The surface covered by this binder belongs to leucine-rich repeat-containing protein 20, from jawed vertebrates. It is a patchwork of short helices and loops, where hydrophobic side chains lie among serines, threonines and basic residues.

The target sequence: MLKKMGEAVARVARKVNETVESGSDTLDLAECKLVSFPIGIYKVLRNVSGQIHLITLANNELKSLTSKFMTTFSQLRELHLEGNFLHRLPSEVSALQHLKAIDLSRNQFQDFPEQLTALPALETINLEENEIVDVPVEKLAAMPALRSINLRFNPLNAEVRVIAPPLIKFDMLMSPEGARAPLP

The starting binder, a miniprotein of 71 residues: MKLLREEKYREYTIKVFKDEEGDFFVVAPFNRKPGEPPLQMPPFLFDGELTEEDYKDIFEEAKEIIRQIVD

Predicted starting complex, target first:
């Protein structure tokens, strides 16, 4: 029943209230055992959501994010989603026109989240320790602000390793073929 | 706990409760398959009453989350 969940639930409520009361531009919900983004947050944050520039949901149990998350926090500059169970992003990630950095490491992506290539301000993508086989090298090369993409510890195919170096002007981190991520 | 509203969607019943401290909860029933985490949403603090628009937003978001799990 809900009584035994009170401490974990109260932790999330306190973190959200701290953001509202302090006027902080950061929403820190890392390590909150979240299986979904809390629906109630939208009402609590309704007057400040447009000023939140950094959200971390790192090290939760998220399997998805909804379109409402993306459209509500459209002014985000940084989004930390590392250490979850994500395998895709909603198409509405395109609403994050100001996003400069996204961390999706230690998730379950098998396909590269190509929606990221449409983001005009994106400088840093971390996809370390996913299950990605192929990436859209030409689309990545065309991104106007991209400086770095971390693809270490993904099972990238050999074609990517051949095609990418002559086409890109940014840092693309890759592991040697067959390398495996260290255990945590 | 006071039940405020519920709605059936597929195999789930989405419920909105209010506790004695005034916190609101959104809960789906947890007849989950072995190994699946319970579908549960953390509460929120809100002074006042939920409007019909609030309930609509809550249930629409919960249904979207359910669709992402089962589809």
């Amino acid at each position: 029943m809900l009584k035994k969940m009170g401490e974990a639930v109260a932790r999330v409520a306190r973190k959200v209230n701290e953001t509202v009361e302090s006027g902080s531009d950061t929403l820190d919900l890392a390590e909150c055992k979240l299986v979904s983004f809390p629906i109630g947050i939208y009402k609590v944050l309704r007057n400040v959501s447009g000023q939140i520039h950094l959200i971390t949901l790192a090290n939760n149990e998220l399997k998805s994010l909804t379109s409402k998350f993306m459209t509500t926090f459209s002014q985000l500059r940084e989004l930390h989603l590392e250490g979850n169970f994500l395998h895709r992003l909603p198409s509405e990630v395109s609403a994050l026109q100001h996003l400069k950095a996204i961390d999706l490491s230690r998730n379950q992506f098998q396909d590269f989240p190509e929606q990221l290539t449409a983001l005009p301000a994106l400088e840093t993508i971390n996809l370390e320790e996913n299950e990605i086989v192929d990436v859209p090298v030409e689309k990545l090369a065309a991104m106007p602000a991209l400086r770095s993409i971390n693809l270490r510890f993904n099972p990238l195919n050999a074609e990517v390793r051949v095609i990418a170096p002559p086409l890109i002007k940014f840092d693309m981190l890759m592991s040697p073929e067959g390398a495996r991520a260290p255990l945590p | 706990m006071k039940l405020l509203r519920e709605e059936k969607y597929r195999e789930y019943t989405i419920k909105v409760f209010k506790d004695e401290e005034g916190d609101f909860f959104v809960v789906a029933p947890f007849n989950r398959k072995p190994g699946e985490p319970p579908l549960q949403m953390p509460p929120f603090l809100f002074d006042g009453e939920l409007t019909e628009e609030d309930y609509k937003d809550i249930f629409e978001e919960a249904k979207e989350i359910i669709r992402q799990i089962v589809d």

Nothing here was measured at the bench: every structure and every effect on binding is a computational prediction. In each round, a script made one or more replacements in the best design so far, which we will call the template. The starting binder, our first template, could not be placed on the target with confidence.

## Round 1: Glu64Val

The Glu64Val variant was predicted to bind the target worse, and was dropped. It exchanged an acid in the binder's helix for a branched hydrophobic residue. Neither version had a reliable placement, so contacts could not explain the loss.

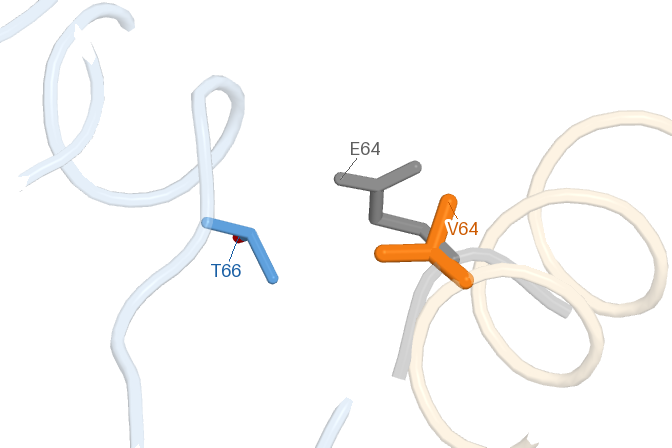
Glu64Val near target Thr66, with the old side chain gray, the new one orange and target residues blue, as in all the close-ups. In every panel, a dashed line is a polar contact in that particular model; the text counts only contacts that most of the models share.

## Round 2: Four replacements

The binder with Phe25Leu, Pro38Met, Asp54Gly and Asp57Glu was a weaker predicted hit than the template. The changes fell in the third strand, a loop and the helix. Glycine may have destabilized that helix, but the placement remained uncertain and no replacement could be singled out.

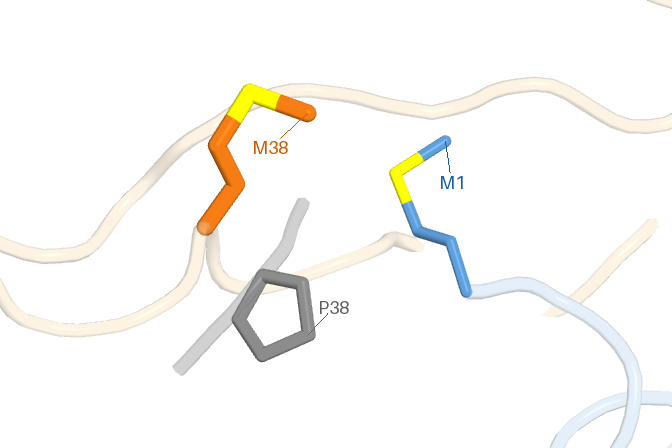
Pro38Met, shown with target Met1.

## Round 3: Glu61Leu

The binder was altered by Glu61Leu, and its modelled grip on the target loosened. Another helix acid had become hydrophobic, again without yielding a trustworthy complex to interpret. We kept the starting template.

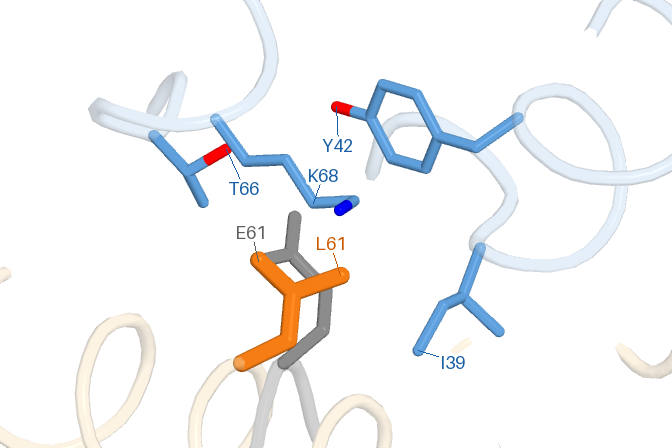
Glu61Leu, with target Ile39, Tyr42, Thr66 and Lys68.

## Round 4: Pro38Arg

Once Pro38Arg was introduced, the binder was expected to bind about as well as before. A long, positive side chain in place of this loop proline left the docking unresolved, and the template stood.

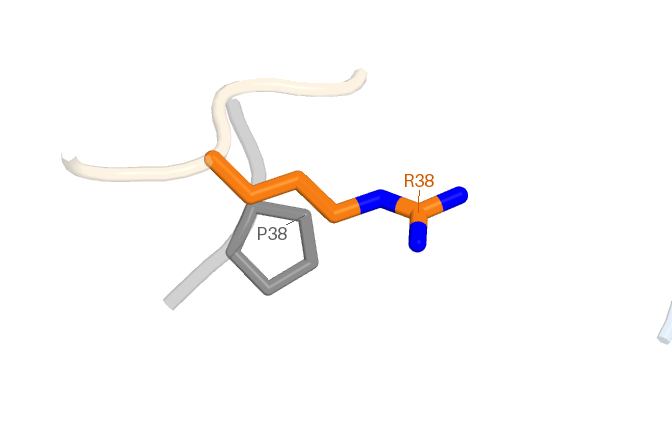
Pro38Arg, with the old binder laid onto the new pose and no target residue close enough to draw.

## Round 5: Leu45Pro

Next came Leu45Pro, which raised the predicted affinity and gave us a new template. The binder now had a credible placement, with Pro45 resting against target Ala13. Beside it, binder Phe44 lay in a hydrophobic patch formed by target Val12, Ala13, Val16, Pro38, Gly40, Ile41 and Val44. Proline restricts the backbone, so it may have held this loop in a shape that suited the patch.

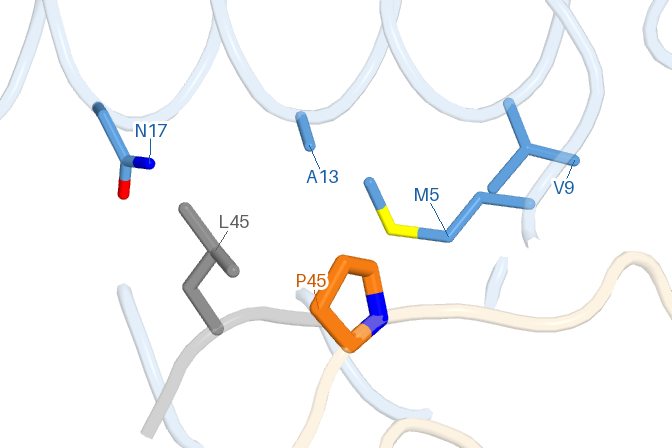
Leu45Pro, with target Met5, Val9, Ala13 and Asn17.

## Round 6: Four replacements

The variant with Phe44Met, Phe46Gly, Asp57Leu and Glu61Asp was predicted to bind far worse, and was discarded. In the template, the loop's Phe44 had occupied the hydrophobic patch while Phe46 leaned on target Lys43. From the helix, Asp57 had formed a salt bridge with target Lys68, and Glu61 had touched target Ile39 and hydrogen-bonded to Thr66. With all these changed at once, the placement became unreliable, and the blame could not be divided.

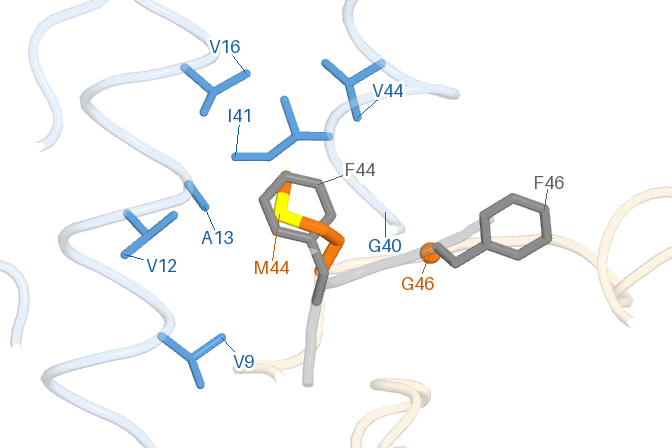
Phe44Met and Phe46Gly, with target residues including Val12, Ala13, Val16 and Ile41.

## Round 7: Phe24Leu

The binder with Phe24Leu was a stronger predicted hit, and became the template. This position in the third strand had no lasting contact with the target as either phenylalanine or leucine, so the contacts left the gain unexplained.

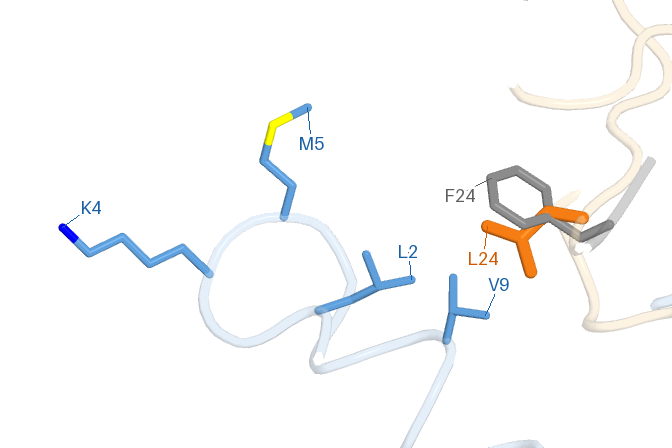
Phe24Leu, with target Leu2, Lys4, Met5 and Val9.

## Round 8: Phe25Tyr and Met41His

Phe25Tyr and Met41His together loosened the computed grip, and were not kept. Binder position 25, previously clear of the target, now grazed its Lys3, Lys4 and Met5. In the fourth strand, His41 retained methionine's contact with target Ile39 and added a hydrogen bond to Ser36, while binder Val26 also reached Ile39. Burying a polar ring against isoleucine may have carried a cost, but neither change was tested alone.

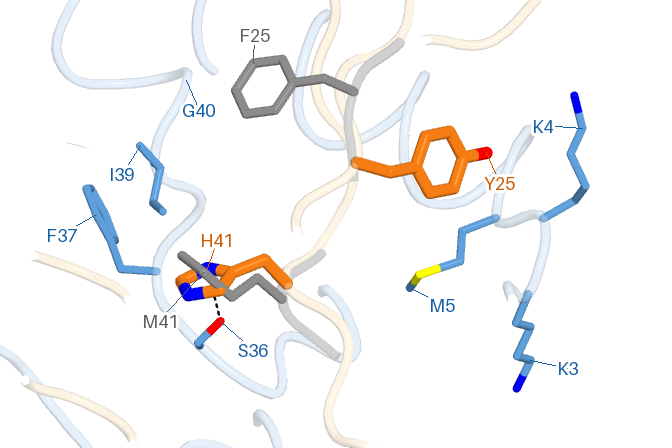
Phe25Tyr and Met41His, with target residues including Lys3, Met5, Ser36 and Ile39.

## Round 9: Phe44Asn

With Phe44Asn introduced, the design became a far weaker binder in the prediction, and was set aside. Of the whole target patch that the ring had covered, asparagine reached only Gly40. Target Val35 also traded binder Pro42 for Leu39. A small polar amide was presumably a poor substitute for a broad hydrophobic ring.

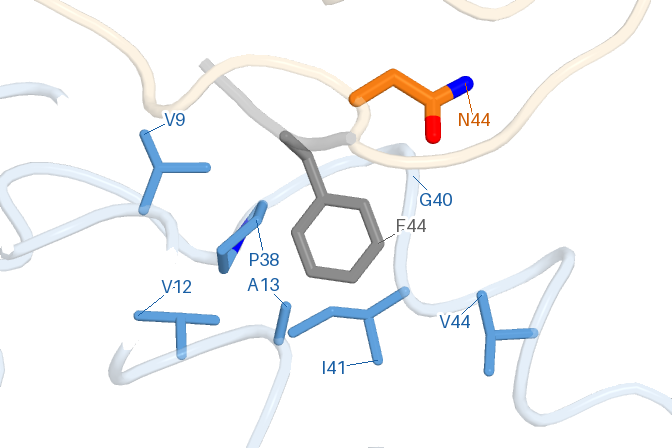
Phe44Asn, with target residues including Val12, Ala13, Gly40 and Ile41.

## Round 10: Phe46Ser and Asp71Gln

Phe46Ser with Asp71Gln lowered the expected affinity sharply, so the template stayed. Phe46 had lain against target Lys43, and Asp71, the binder's last residue, had made a backbone hydrogen bond to target Arg88. The variant could no longer be docked reliably. Since glutamine offers the same backbone, losing the ring was a plausible cause, though the lost charge could also have mattered.

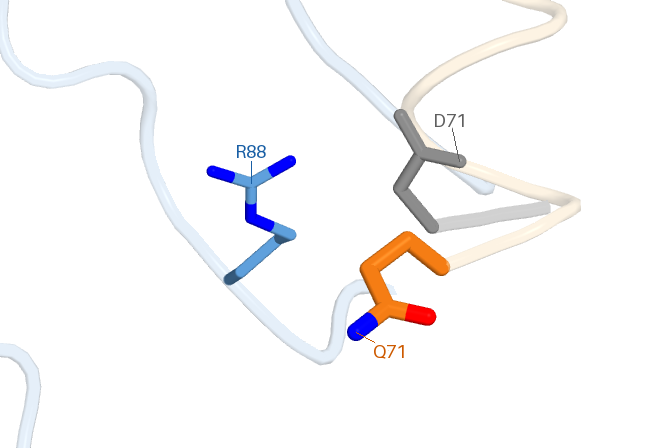
Asp71Gln, shown with target Arg88.

## Round 11: Phe44Ile

The Phe44Ile variant was another to drop, with far worse predicted binding. Phenylalanine had spread across the target patch from Val12 to Val44, whereas isoleucine gave no dependable complex. Hydrophobic character alone was apparently not enough; the ring's reach and flat shape probably counted too.

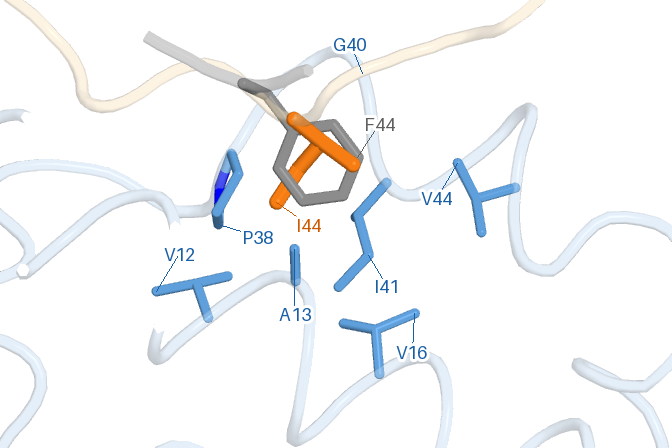
Phe44Ile, with target residues including Val12, Val16, Pro38 and Val44.

## Round 12: Pro42His

The binder with Pro42His was a stronger hit in the model, and took over as template. The loop proline had touched target Leu34, Val35, Ser36 and Pro38. Histidine stayed against Leu34, Val35 and Pro38, reached Met5, and hydrogen-bonded to the backbone of Val35, while its own backbone bonded to Ser36. Its ring could both pack and satisfy an exposed backbone group, which likely suited this target loop.

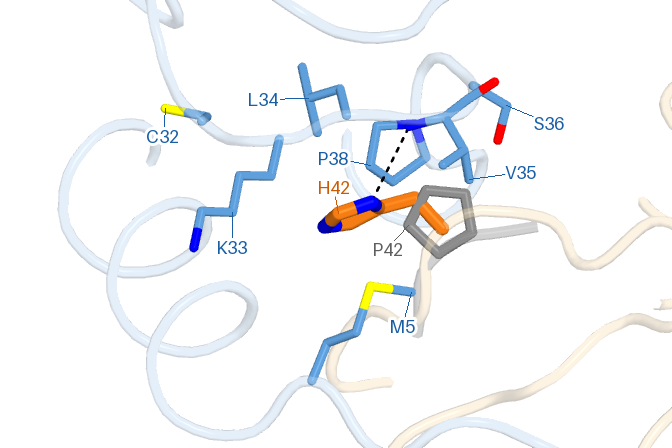
Pro42His, with target residues including Met5, Leu34, Val35, Ser36 and Pro38.

## Round 13: Four replacements

The binder was altered by Phe25Gly, Pro45Ala, Ile65Val and Asp71Ser, and its predicted grip loosened greatly. In the template, Pro45 had met target Val9 and Ala13, and Asp71 had bonded through its backbone to target Arg88. Phe25 had only brushed target Lys3, and Ile65 target Ser36, Ser64 and Thr66. The variant's placement was uncertain, and it was rejected. Losing the proline fitted the lesson of round 5, but glycine in a strand could also have weakened the fold.

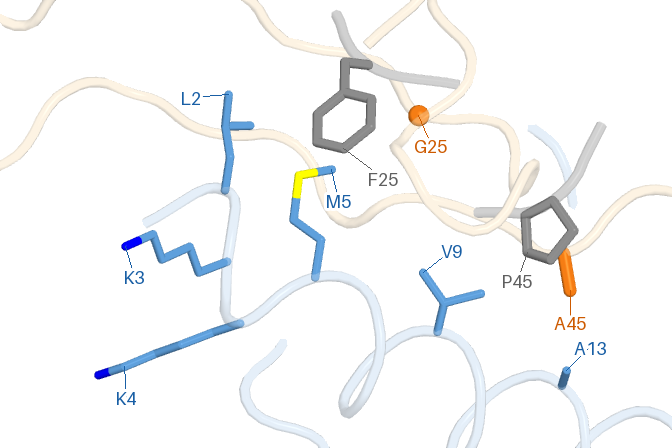
Pro45Ala and Phe25Gly, with target residues including Lys3, Met5, Val9 and Ala13.

## Round 14: Phe44Ala and Asp57Ser

Once Phe44Ala and Asp57Ser were introduced, the design became a much weaker predicted binder, and was not retained. Alanine touched only Gly40 of the target patch. The binder shifted, and its His42 lost the hydrogen bonds to target Val35 and Ser36. Ser57 did hydrogen-bond to target Lys68, which aspartate had only skimmed in this template. The earlier single replacements made the missing ring the likelier cause.

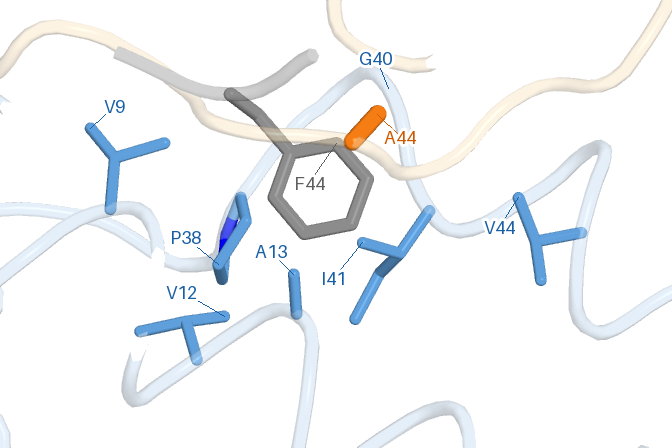
Phe44Ala, with target residues including Val12, Ala13, Pro38 and Gly40.

## Round 15: Phe44Tyr and Glu64Ser

Under Phe44Tyr and Glu64Ser, the computed affinity fell far below the template's, and we moved on without them. Tyrosine covered most of the same target patch but missed Val44. Ser64 still touched target Thr66 but lacked glutamate's hydrogen bonds to Ser67, and binder His42 lost its bond to target Val35. A hydroxyl in a greasy patch, the missing bonds, or both could have been responsible.

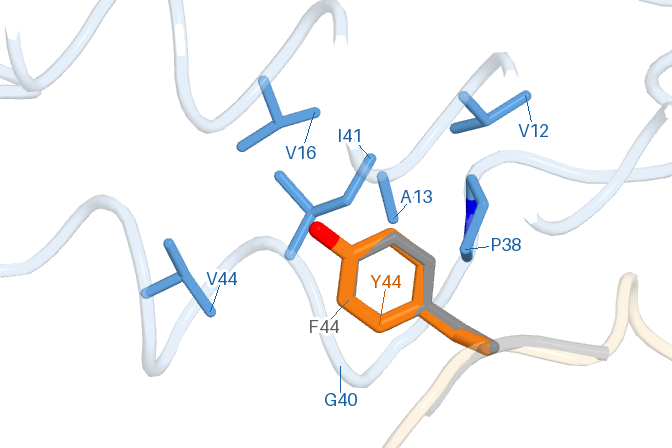
Phe44Tyr, with target residues including Val12, Ala13, Ile41 and Val44.

## Round 16: Phe46Met and Glu64Asp

The variant with Phe46Met and Glu64Asp was predicted to bind better, and we kept it as the template. Met46 touched target Gly40 but no longer Lys43. Asp64 preserved the contact with target Thr66 and the bond to Ser67's backbone, while giving up the other Ser67 bond. It also no longer sat close to target Glu92, as glutamate had. Relief of that repulsion may have helped, though the two replacements were not separated.

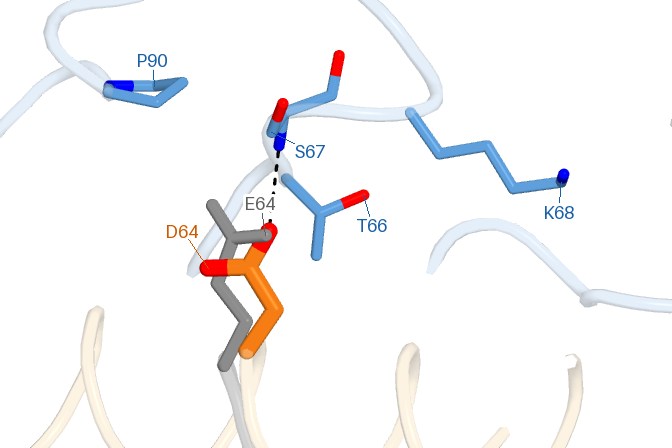
Glu64Asp, with target Thr66, Ser67, Lys68 and Pro90.

## Round 17: Leu24Phe

The binder with Leu24Phe was a weaker predicted hit, so leucine stayed. Leu24 had lightly touched target Ile39, while the restored ring found no stable partner. Binder Pro43 and Pro45 gained contacts with target Met5 and Val9, respectively, but His42 lost its hold on target Val35, and Met46 left target Gly40. The effect seemed indirect, and its direction agreed with round 7.

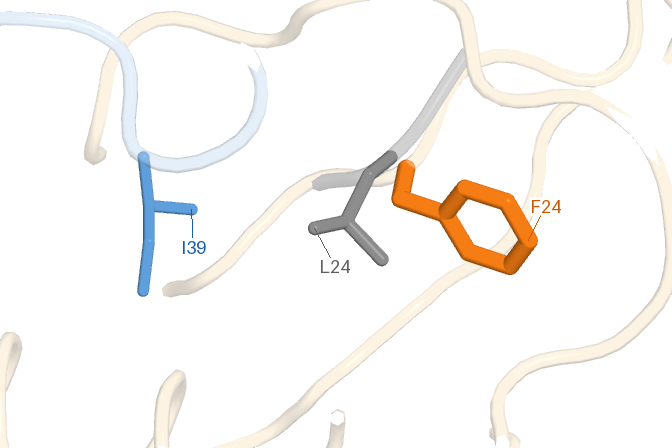
Leu24Phe, shown with target Ile39.

## Round 18: Four replacements

The binder was altered by Leu24Phe, Phe25Tyr, Pro29Met and Asp71Tyr. Its modelled grip tightened, and all four were carried forward. This time Phe24 settled against target Met5. Its strand neighbours Tyr25 and Met29 made no persistent target contact, and Tyr71 kept the backbone bond to target Arg88.

The binder's loop also moved: Pro43 and Pro45 met target Met5 and Val9, while Phe44 left target Val12, Ala13 and Pro38 and picked up Ile39. Leu24Phe alone had just scored worse, so the gain depended on at least one of its companions, though we could not say which.

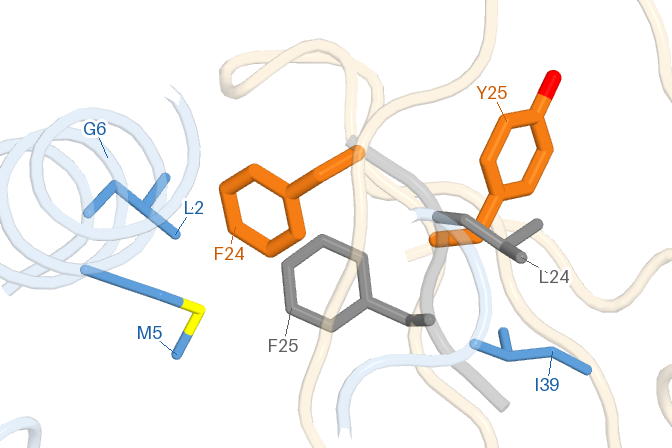
Leu24Phe and Phe25Tyr, with target Leu2, Met5, Gly6 and Ile39.

## What the target asks of a binder

Round 18 gave the best design overall, with a confident interface and far better predicted binding than the start. It carried Phe25Tyr, Pro29Met, Pro42His, Leu45Pro, Phe46Met, Glu64Asp and Asp71Tyr, with position 24 back at phenylalanine.

The final sequence: MKLLREEKYREYTIKVFKDEEGDFYVVAMFNRKPGEPPLQMHPFPMDGELTEEDYKDIFEEAKDIIRQIVY

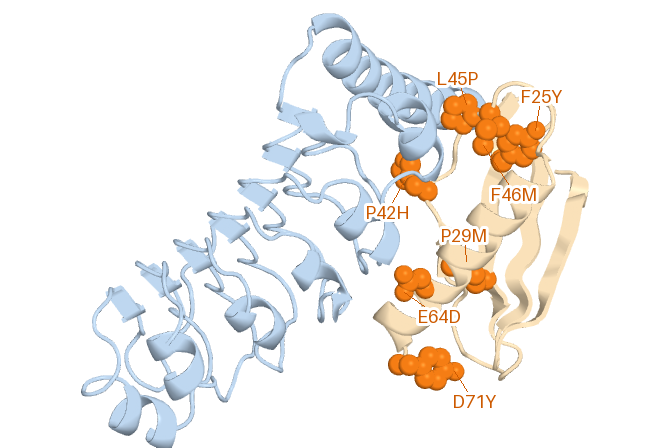
The final complex, with the target pale blue, the binder pale orange and side chains that differ from the start as orange spheres.

The predictions favored a binder loop that covers the target's hydrophobic surface around Met5, Val9 and Ile39. Single replacements supported histidine at binder position 42, bonding to target Val35 and Ser36, proline at 45, and phenylalanine at 44. Every variant lacking that phenylalanine fared far worse, although all were tested before the ring moved to Ile39. Binder Met41, Pro43 and Phe24 completed the hydrophobic cover, with the preference at 24 depending on context.

Along the binder's helix, the models favored acids, on less direct evidence. Asp54 and Asp57 paired with target Lys43 and Lys68, Glu61 bonded to target Thr66, and the short Asp64 reached target Ser67 while staying clear of Glu92. Near the binder's end, Gln68 lay against target Ser64 and Pro90, and Ile69 against target Lys63 and Ser64. Backbone hydrogen bonds from binder residues 67, 68 and 71 held target His87 and Arg88.

The predictions argued against smaller, branched or polar side chains at binder position 44, and against hydrophobic replacements at 61 and 64, though these were tried alone only before the binder had a reliable placement. More tentatively, they disfavored glycine or serine at 46 and removing the proline at 45.